Side-chain replacements in an antibody Fv against an SCP2 domain-containing protein

The target is an SCP2 domain-containing protein from Actinomycetota.

Target sequence: MNDTRTIQFRVVMAKNDERVDGPDDADTVATIAKADAAMDPTVAFMRGKLKITGPTGPLFDALSSGRAAEVIARLLAG

Starting Fv (heavy chain H:, light chain L:, each numbered sequentially): VH: EVQLVESGGGLVQPGGSLRLSCAASGFTSSNPYIHWVRQAPGKGLEWVGALIPDGFELYNSNLKSRFTISRDTSKNTVYLQMNSLRAEDTAVYYCARGSDNPEDLPFQYWGQGTLVTVSS VL: DIQMTQSPSSLSASVGDRVTITCRASESISIYLSWYQQKPGKAPKLLIYNADNLQSGVPSRFSGSGSGTDFTLTISSLQPEDFATYYCKQDESYEQTFGQGTKVEIK

All structures and changes in binding here are computed, not measured.

The first design combines H:Y33->N in CDR-H1 with L:E92->H in CDR-L3. The tyrosine rests on the target's M46, and the glutamate grazes D40, V43 and R47 (target residues carry no prefix). Predicted binding is stronger than that of the starting Fv, so this becomes the reference. H:N33 hydrogen-bonds to the M46 backbone, and salt bridges form from H:E103 to K49 and from L:D91 to R47, although H:D54 and L:D91 lose hydrogen bonds. The new pairings may explain the gain, as may removing an acid near D40.

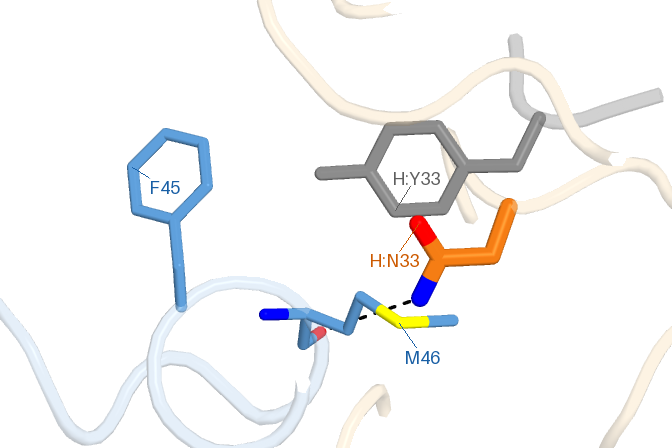
H:Y33->N beside F45 and M46, with the old side chain gray, the new one orange and the target's residues blue. Throughout, dashed lines are the polar contacts of just the one model drawn; the description keeps to bonds found in a majority of the models.

Next come H:F56->Q and L:Y94->K. The CDR-H2 phenylalanine lies against F60 and L63, while the tyrosine meets T42 and makes a backbone hydrogen bond with D40. One would expect this variant to bind far more weakly than the reference. It cannot be placed reliably on the target, plausibly because polar side chains cover these surfaces poorly.

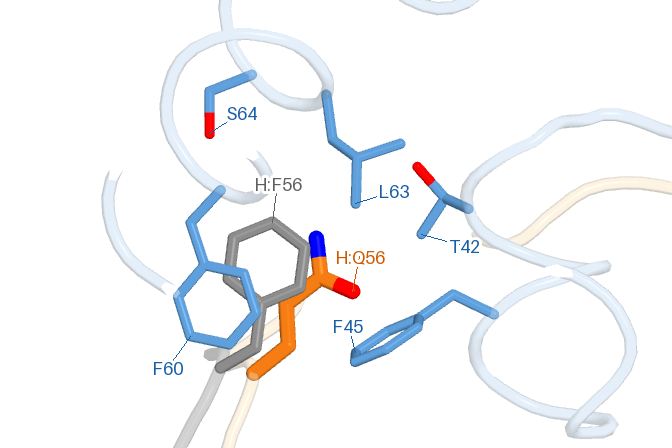
H:F56->Q overlaid on the earlier pose, near F45, F60 and L63.

H:H35->F and H:L105->F replace a histidine that brushes M46 and a CDR-H3 leucine that leans on M46 and R47. Weaker binding is computed for the pair, and the reference stands. Both rings reach M46, and H:F105 keeps R47, so the contacts do not explain the decline.

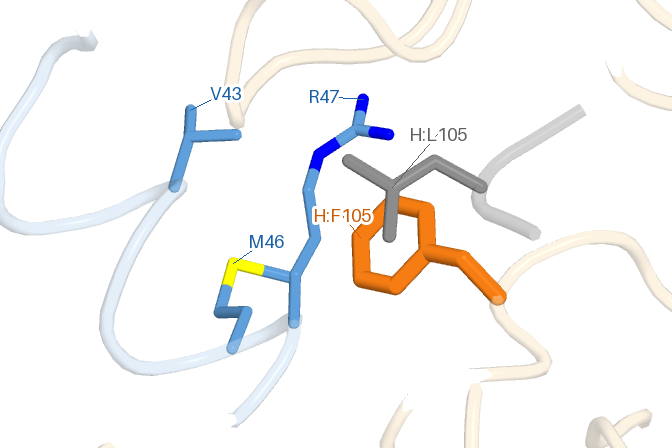
H:L105->F with V43, M46 and R47.

Another design joins H:F56->H, L:Y94->L and L:Q96->N, altering the contacts with F60 and L63, those with D40 and T42, and a glancing one with M46, respectively. Predicted affinity drops sharply, and no dependable pose emerges. Histidine, like glutamine, may be too polar for the surface around F60.

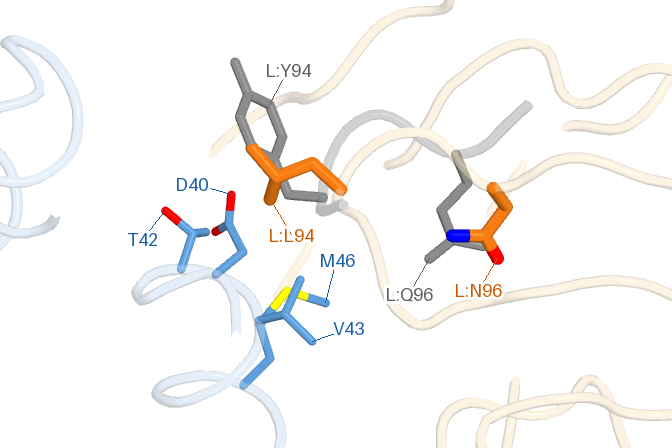
L:Y94->L and L:Q96->N near D40, T42, V43 and M46.

H:D54->L, H:F56->L and L:Y94->P change an aspartate resting on T56 along with those same two aromatics. With these installed, the Fv is predicted to be a better binder, and it becomes the reference. Both leucines reach F45, with H:L54 keeping T56 and H:L56 keeping F60. The proline gives up the hydrogen bond but lies against D40, T42 and V43. Better nonpolar coverage of these helices is a likely reason, though no single replacement can take the credit.

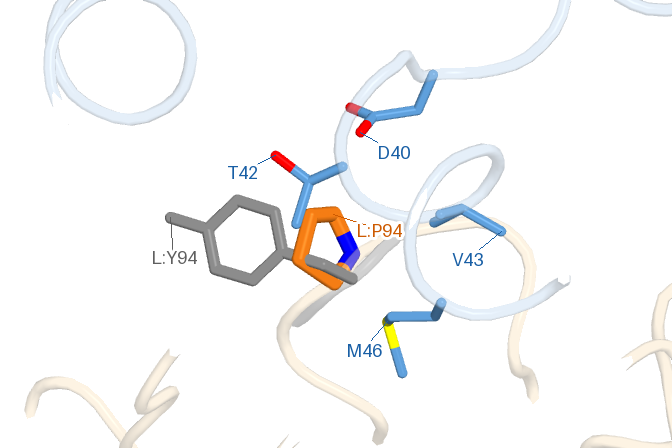
L:Y94->P with D40, T42, V43 and M46.

H:L105->Y and L:P94->N replace the leucine on M46 and R47 and the proline just gained. Modelled binding is much weaker than the reference's, with no trustworthy placement. Both bring polar groups to partly nonpolar surfaces, and losing proline may also loosen CDR-L3.

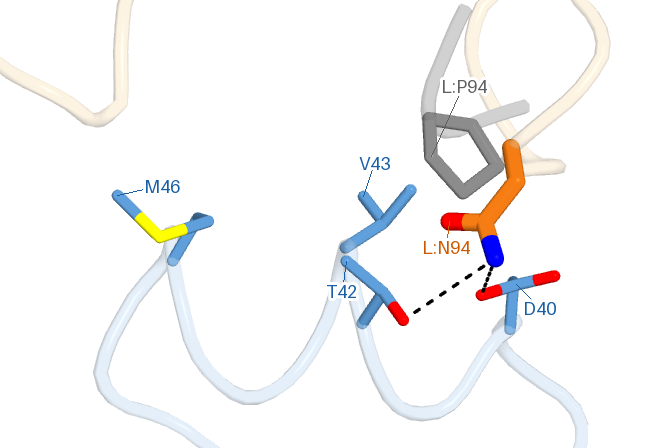
L:P94->N near D40, T42, V43 and M46.

In the following design, H:L54->F alters the contact with F45 and T56, H:E103->I removes the partner of K49, and H:L105->I moves the branch point beside M46 and R47. One would expect far weaker binding, and the complex is too uncertain to read. Isoleucine cannot form the salt bridge, though either shape change could matter as well.

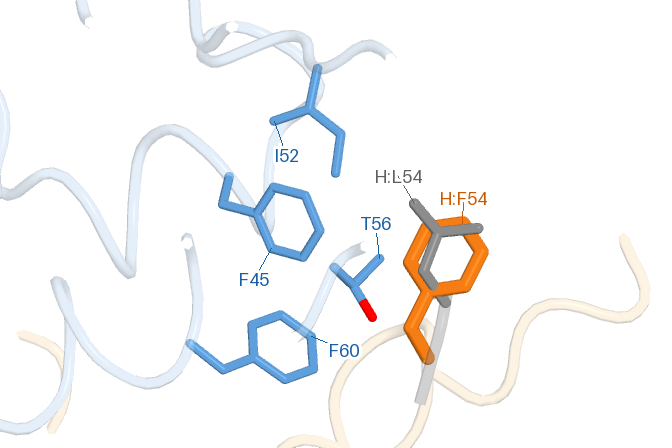
H:L54->F near F45, I52, T56 and F60.

L:H92->D and L:Q96->W concern residues that only skim the target, the former at D40 and V43, the latter at M46. The computation gives much weaker binding and no settled pose. Aspartate may repel D40, and tryptophan may be too bulky near M46.

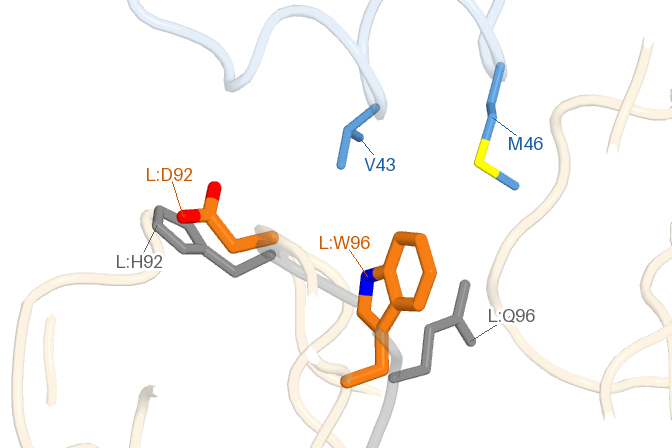
L:H92->D and L:Q96->W near V43 and M46.

H:L105->M and L:D91->M both involve R47, which the leucine touches along with M46, and with which the aspartate forms a salt bridge. Predicted affinity goes down. H:M105 keeps the leucine's partners, while L:M91 makes a backbone hydrogen bond with R47 in place of the bridge. The lost charge or the greater flexibility of methionine could be responsible.

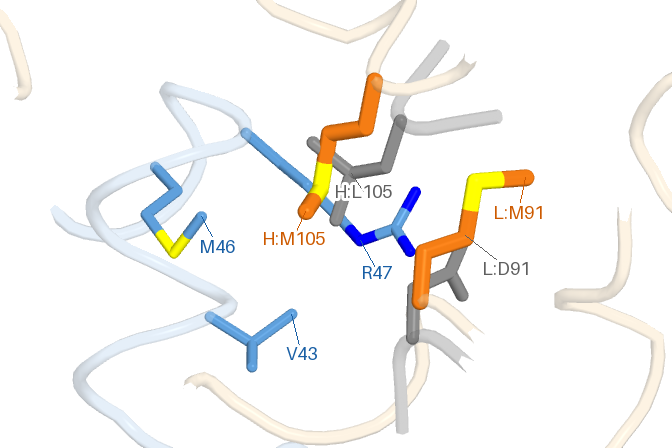
H:L105->M and L:D91->M with V43, M46 and R47.

H:L56->P, H:P102->A and H:E103->D change the leucine on F45 and F60, a proline that brushes M46 and R47, and the glutamate paired with K49. With these in place, the Fv is predicted to be a far poorer binder, of uncertain orientation. Moving prolines could reshape both loops, and aspartate may fall short of K49.

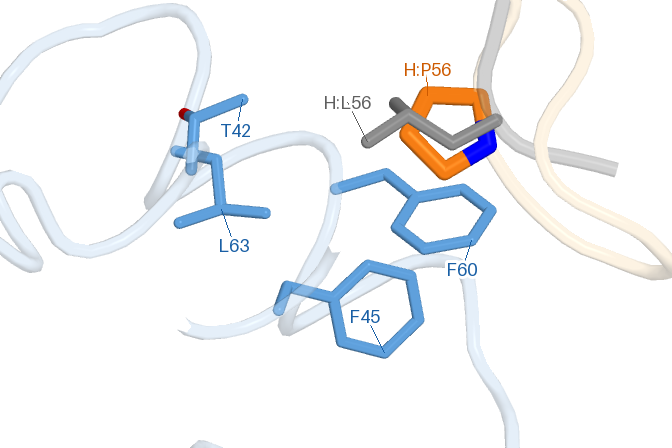
H:L56->P overlaid on the earlier pose, near T42, F45, F60 and L63.

H:L105->W and L:P94->L enlarge the side chains facing M46 and R47, and D40, T42 and V43, respectively. Computed binding is far weaker than the reference's. The tryptophan additionally reaches V43, but the pose shifts: L:L94 lacks the D40 contact, H:N33 loses its hydrogen bond, and H:I52 and H:L56 leave F45. The added bulk seems to push the Fv out of register.

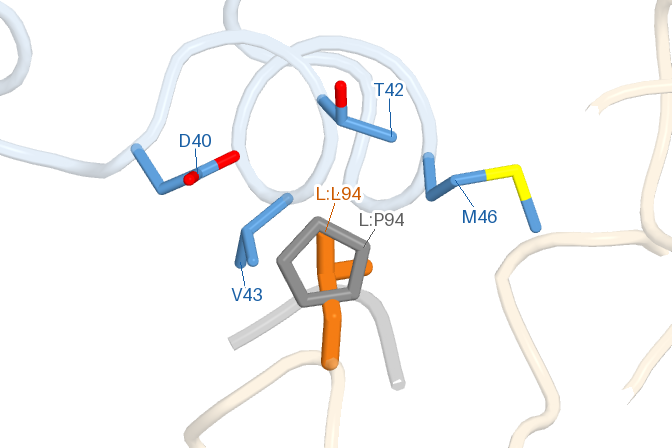
L:P94->L with D40, T42, V43 and M46.

H:L54->Q, L:Y32->F and L:D91->S replace the leucine on F45 and T56, a CDR-L1 tyrosine against R47, and the aspartate bridging to R47. One would expect looser binding than with the reference. L:F32 still meets R47, but H:Q54 retains only T56, and L:S91 merely grazes V43. Uncovering F45 is a plausible cost, perhaps compounded by the missing charge.

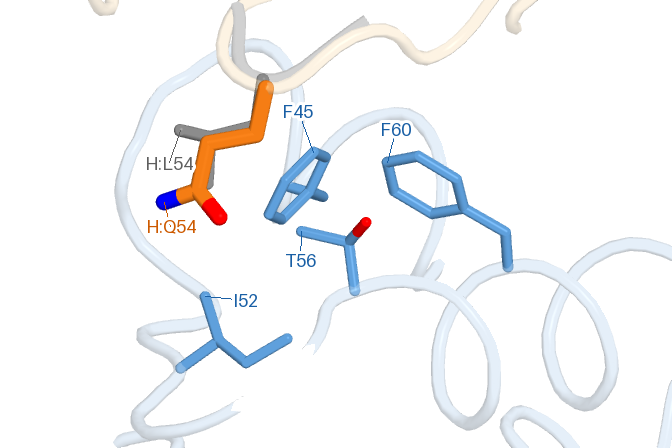
H:L54->Q with F45, I52, T56 and F60.

H:L54->Y revisits the F45 and T56 contact, alongside L:H92->K and L:S93->I, where both old residues skim V43 and the histidine also skims D40. Binding is computed to weaken. The tyrosine keeps both partners and adds the target's I52, H:P102 settles against R47, and the light-chain pair stays peripheral. Nothing in these contacts accounts for the loss.

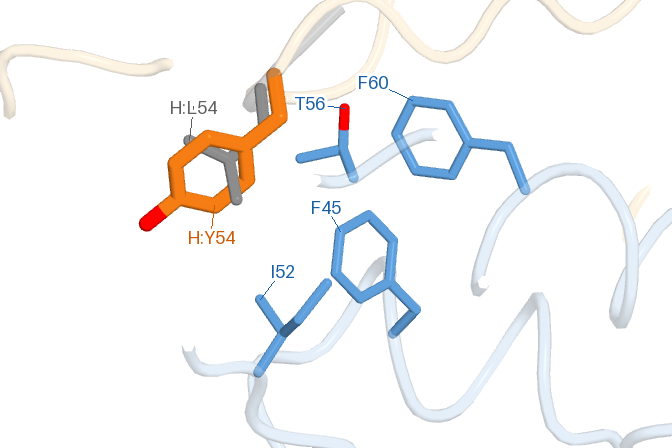
H:L54->Y with F45, I52, T56 and F60.

H:E103->W and H:L105->W replace the CDR-H3 residues that engage K49, M46 and R47. Predicted affinity falls steeply, and no convincing complex is obtained. The salt bridge is no longer possible, and the indoles probably crowd the loop.

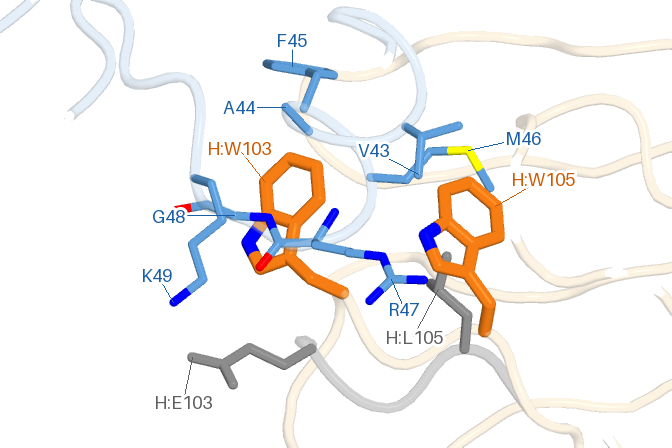
H:E103->W and H:L105->W overlaid on the earlier pose, near M46, R47 and K49.

H:L58->F enlarges a CDR-H2 leucine lying on T42 and M46, while L:D91->E lengthens the acid paired with R47. With both installed, the Fv is predicted to be a much poorer binder. H:F58 makes no persistent contact, and L:E91 has a backbone hydrogen bond with R47 instead of the salt bridge. The ring may not fit where leucine did.

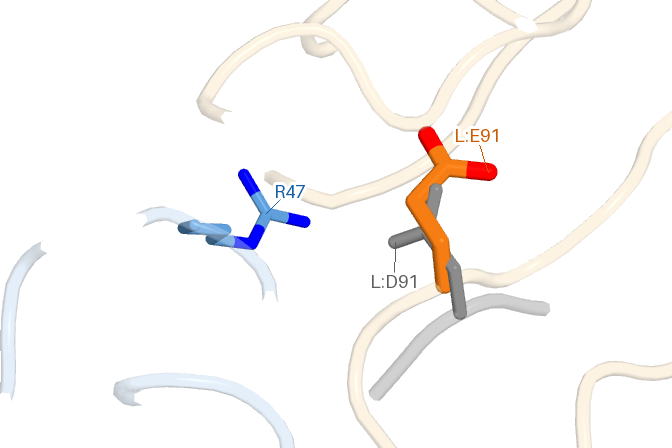
L:D91->E beside R47.

H:H35->Y and H:L56->Q replace the histidine at the edge of M46 and the leucine on F45 and F60. Modelled binding is far below the reference's, and the pose is unreliable. Again a polar residue at H:56 accompanies a large loss, although the tyrosine could also crowd M46.

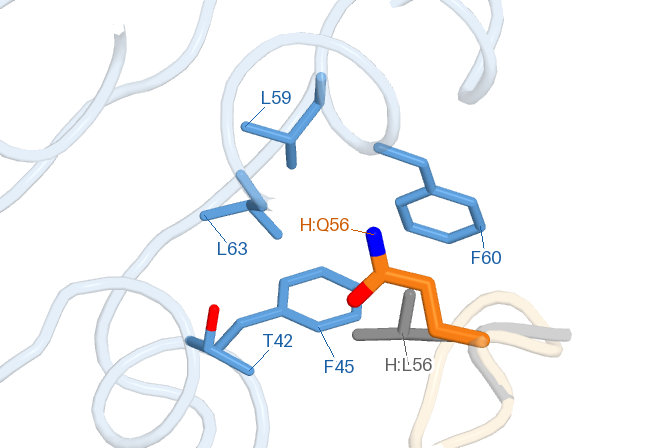
H:L56->Q overlaid on the earlier pose, near F45, F60 and L63.

H:P32->Y changes a CDR-H1 proline with no lasting target contact, and comes with L:D91->E at the R47 salt bridge. One would expect this design to bind far more tightly, and it becomes the reference. Yet H:Y32 also stays clear of the target, and L:E91 loses the bridge and only brushes V43. H:E103 now leans on R47 rather than K49, while keeping its salt bridge to K49. These contacts do not explain the gain; releasing the proline may let CDR-H1 sit differently. Since L:D91->E also appeared in a large predicted loss, its effect cannot be judged alone.

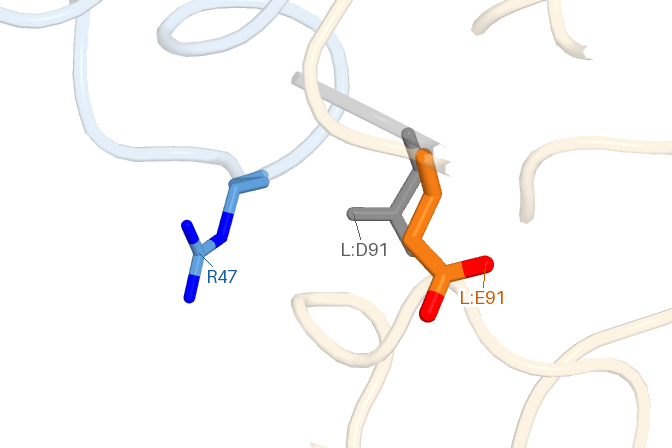
L:D91->E with R47.

H:N33->Y, H:P53->L and H:G55->V replace the asparagine bonded to the M46 backbone and two CDR-H2 residues that graze F45 and F60, respectively. Much weaker binding is computed, so the reference stands. The tyrosine keeps the hydrogen bond, H:L53 reaches F45 and H:V55 reaches F60, but H:L54 loses F45 and T56, and H:L56 loses F45. The proline and glycine probably shape the turn that presents those leucines.

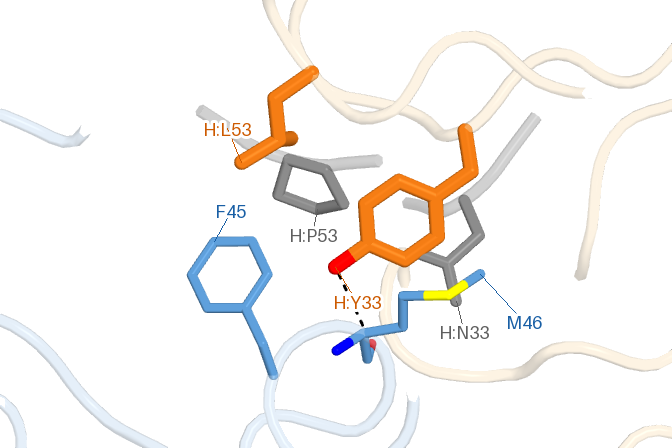
H:N33->Y and H:P53->L with F45 and M46.

The best design overall carries H:P32->Y, H:Y33->N, H:D54->L, H:F56->L, L:D91->E, L:E92->H and L:Y94->P. It is predicted to bind far better than the starting Fv, with a confidently modelled interface.

Final Fv: VH: EVQLVESGGGLVQPGGSLRLSCAASGFTSSNYNIHWVRQAPGKGLEWVGALIPLGLELYNSNLKSRFTISRDTSKNTVYLQMNSLRAEDTAVYYCARGSDNPEDLPFQYWGQGTLVTVSS VL: DIQMTQSPSSLSASVGDRVTITCRASESISIYLSWYQQKPGKAPKLLIYNADNLQSGVPSRFSGSGSGTDFTLTISSLQPEDFATYYCKQEHSPEQTFGQGTKVEIK

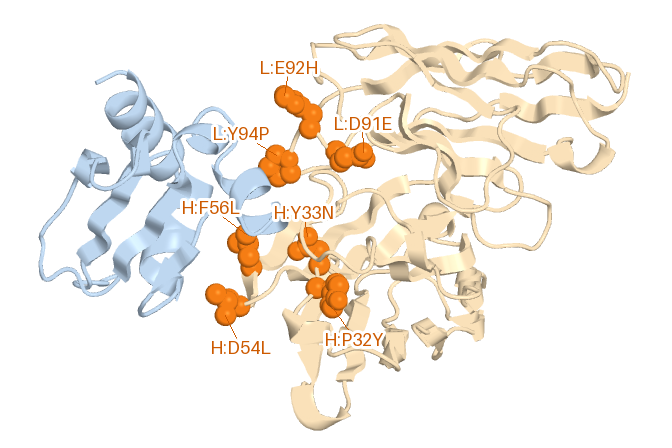
The whole final complex, with the target pale blue, the binder pale orange and the side chains that differ from the start as orange spheres.

For this target, the predictions favor medium-sized aliphatic side chains over the helical surface around F45, M46 and F60. H:I52, H:L54 and H:L56 cover F45, with the leucines extending to T56 and F60; H:L58 covers T42 and M46, and H:L105 spans M46 and R47. Around these, they favor asparagine at H:33 for the M46 backbone, glutamate at H:103 for K49, an aromatic at L:32 against R47, and compact proline at L:94 against D40, T42 and V43. Tyrosine at H:32 with glutamate at L:91 is worth keeping as a pair, though its benefit is unexplained.

The predictions argue against polar residues at H:56, rings at H:35, H:54 and H:58, any of the tested substitutes for H:L105, and disturbing the proline and glycine of CDR-H2. Because the replacements always came in groups, these preferences remain inferences, and additional contacts alone are a poor guide to predicted affinity.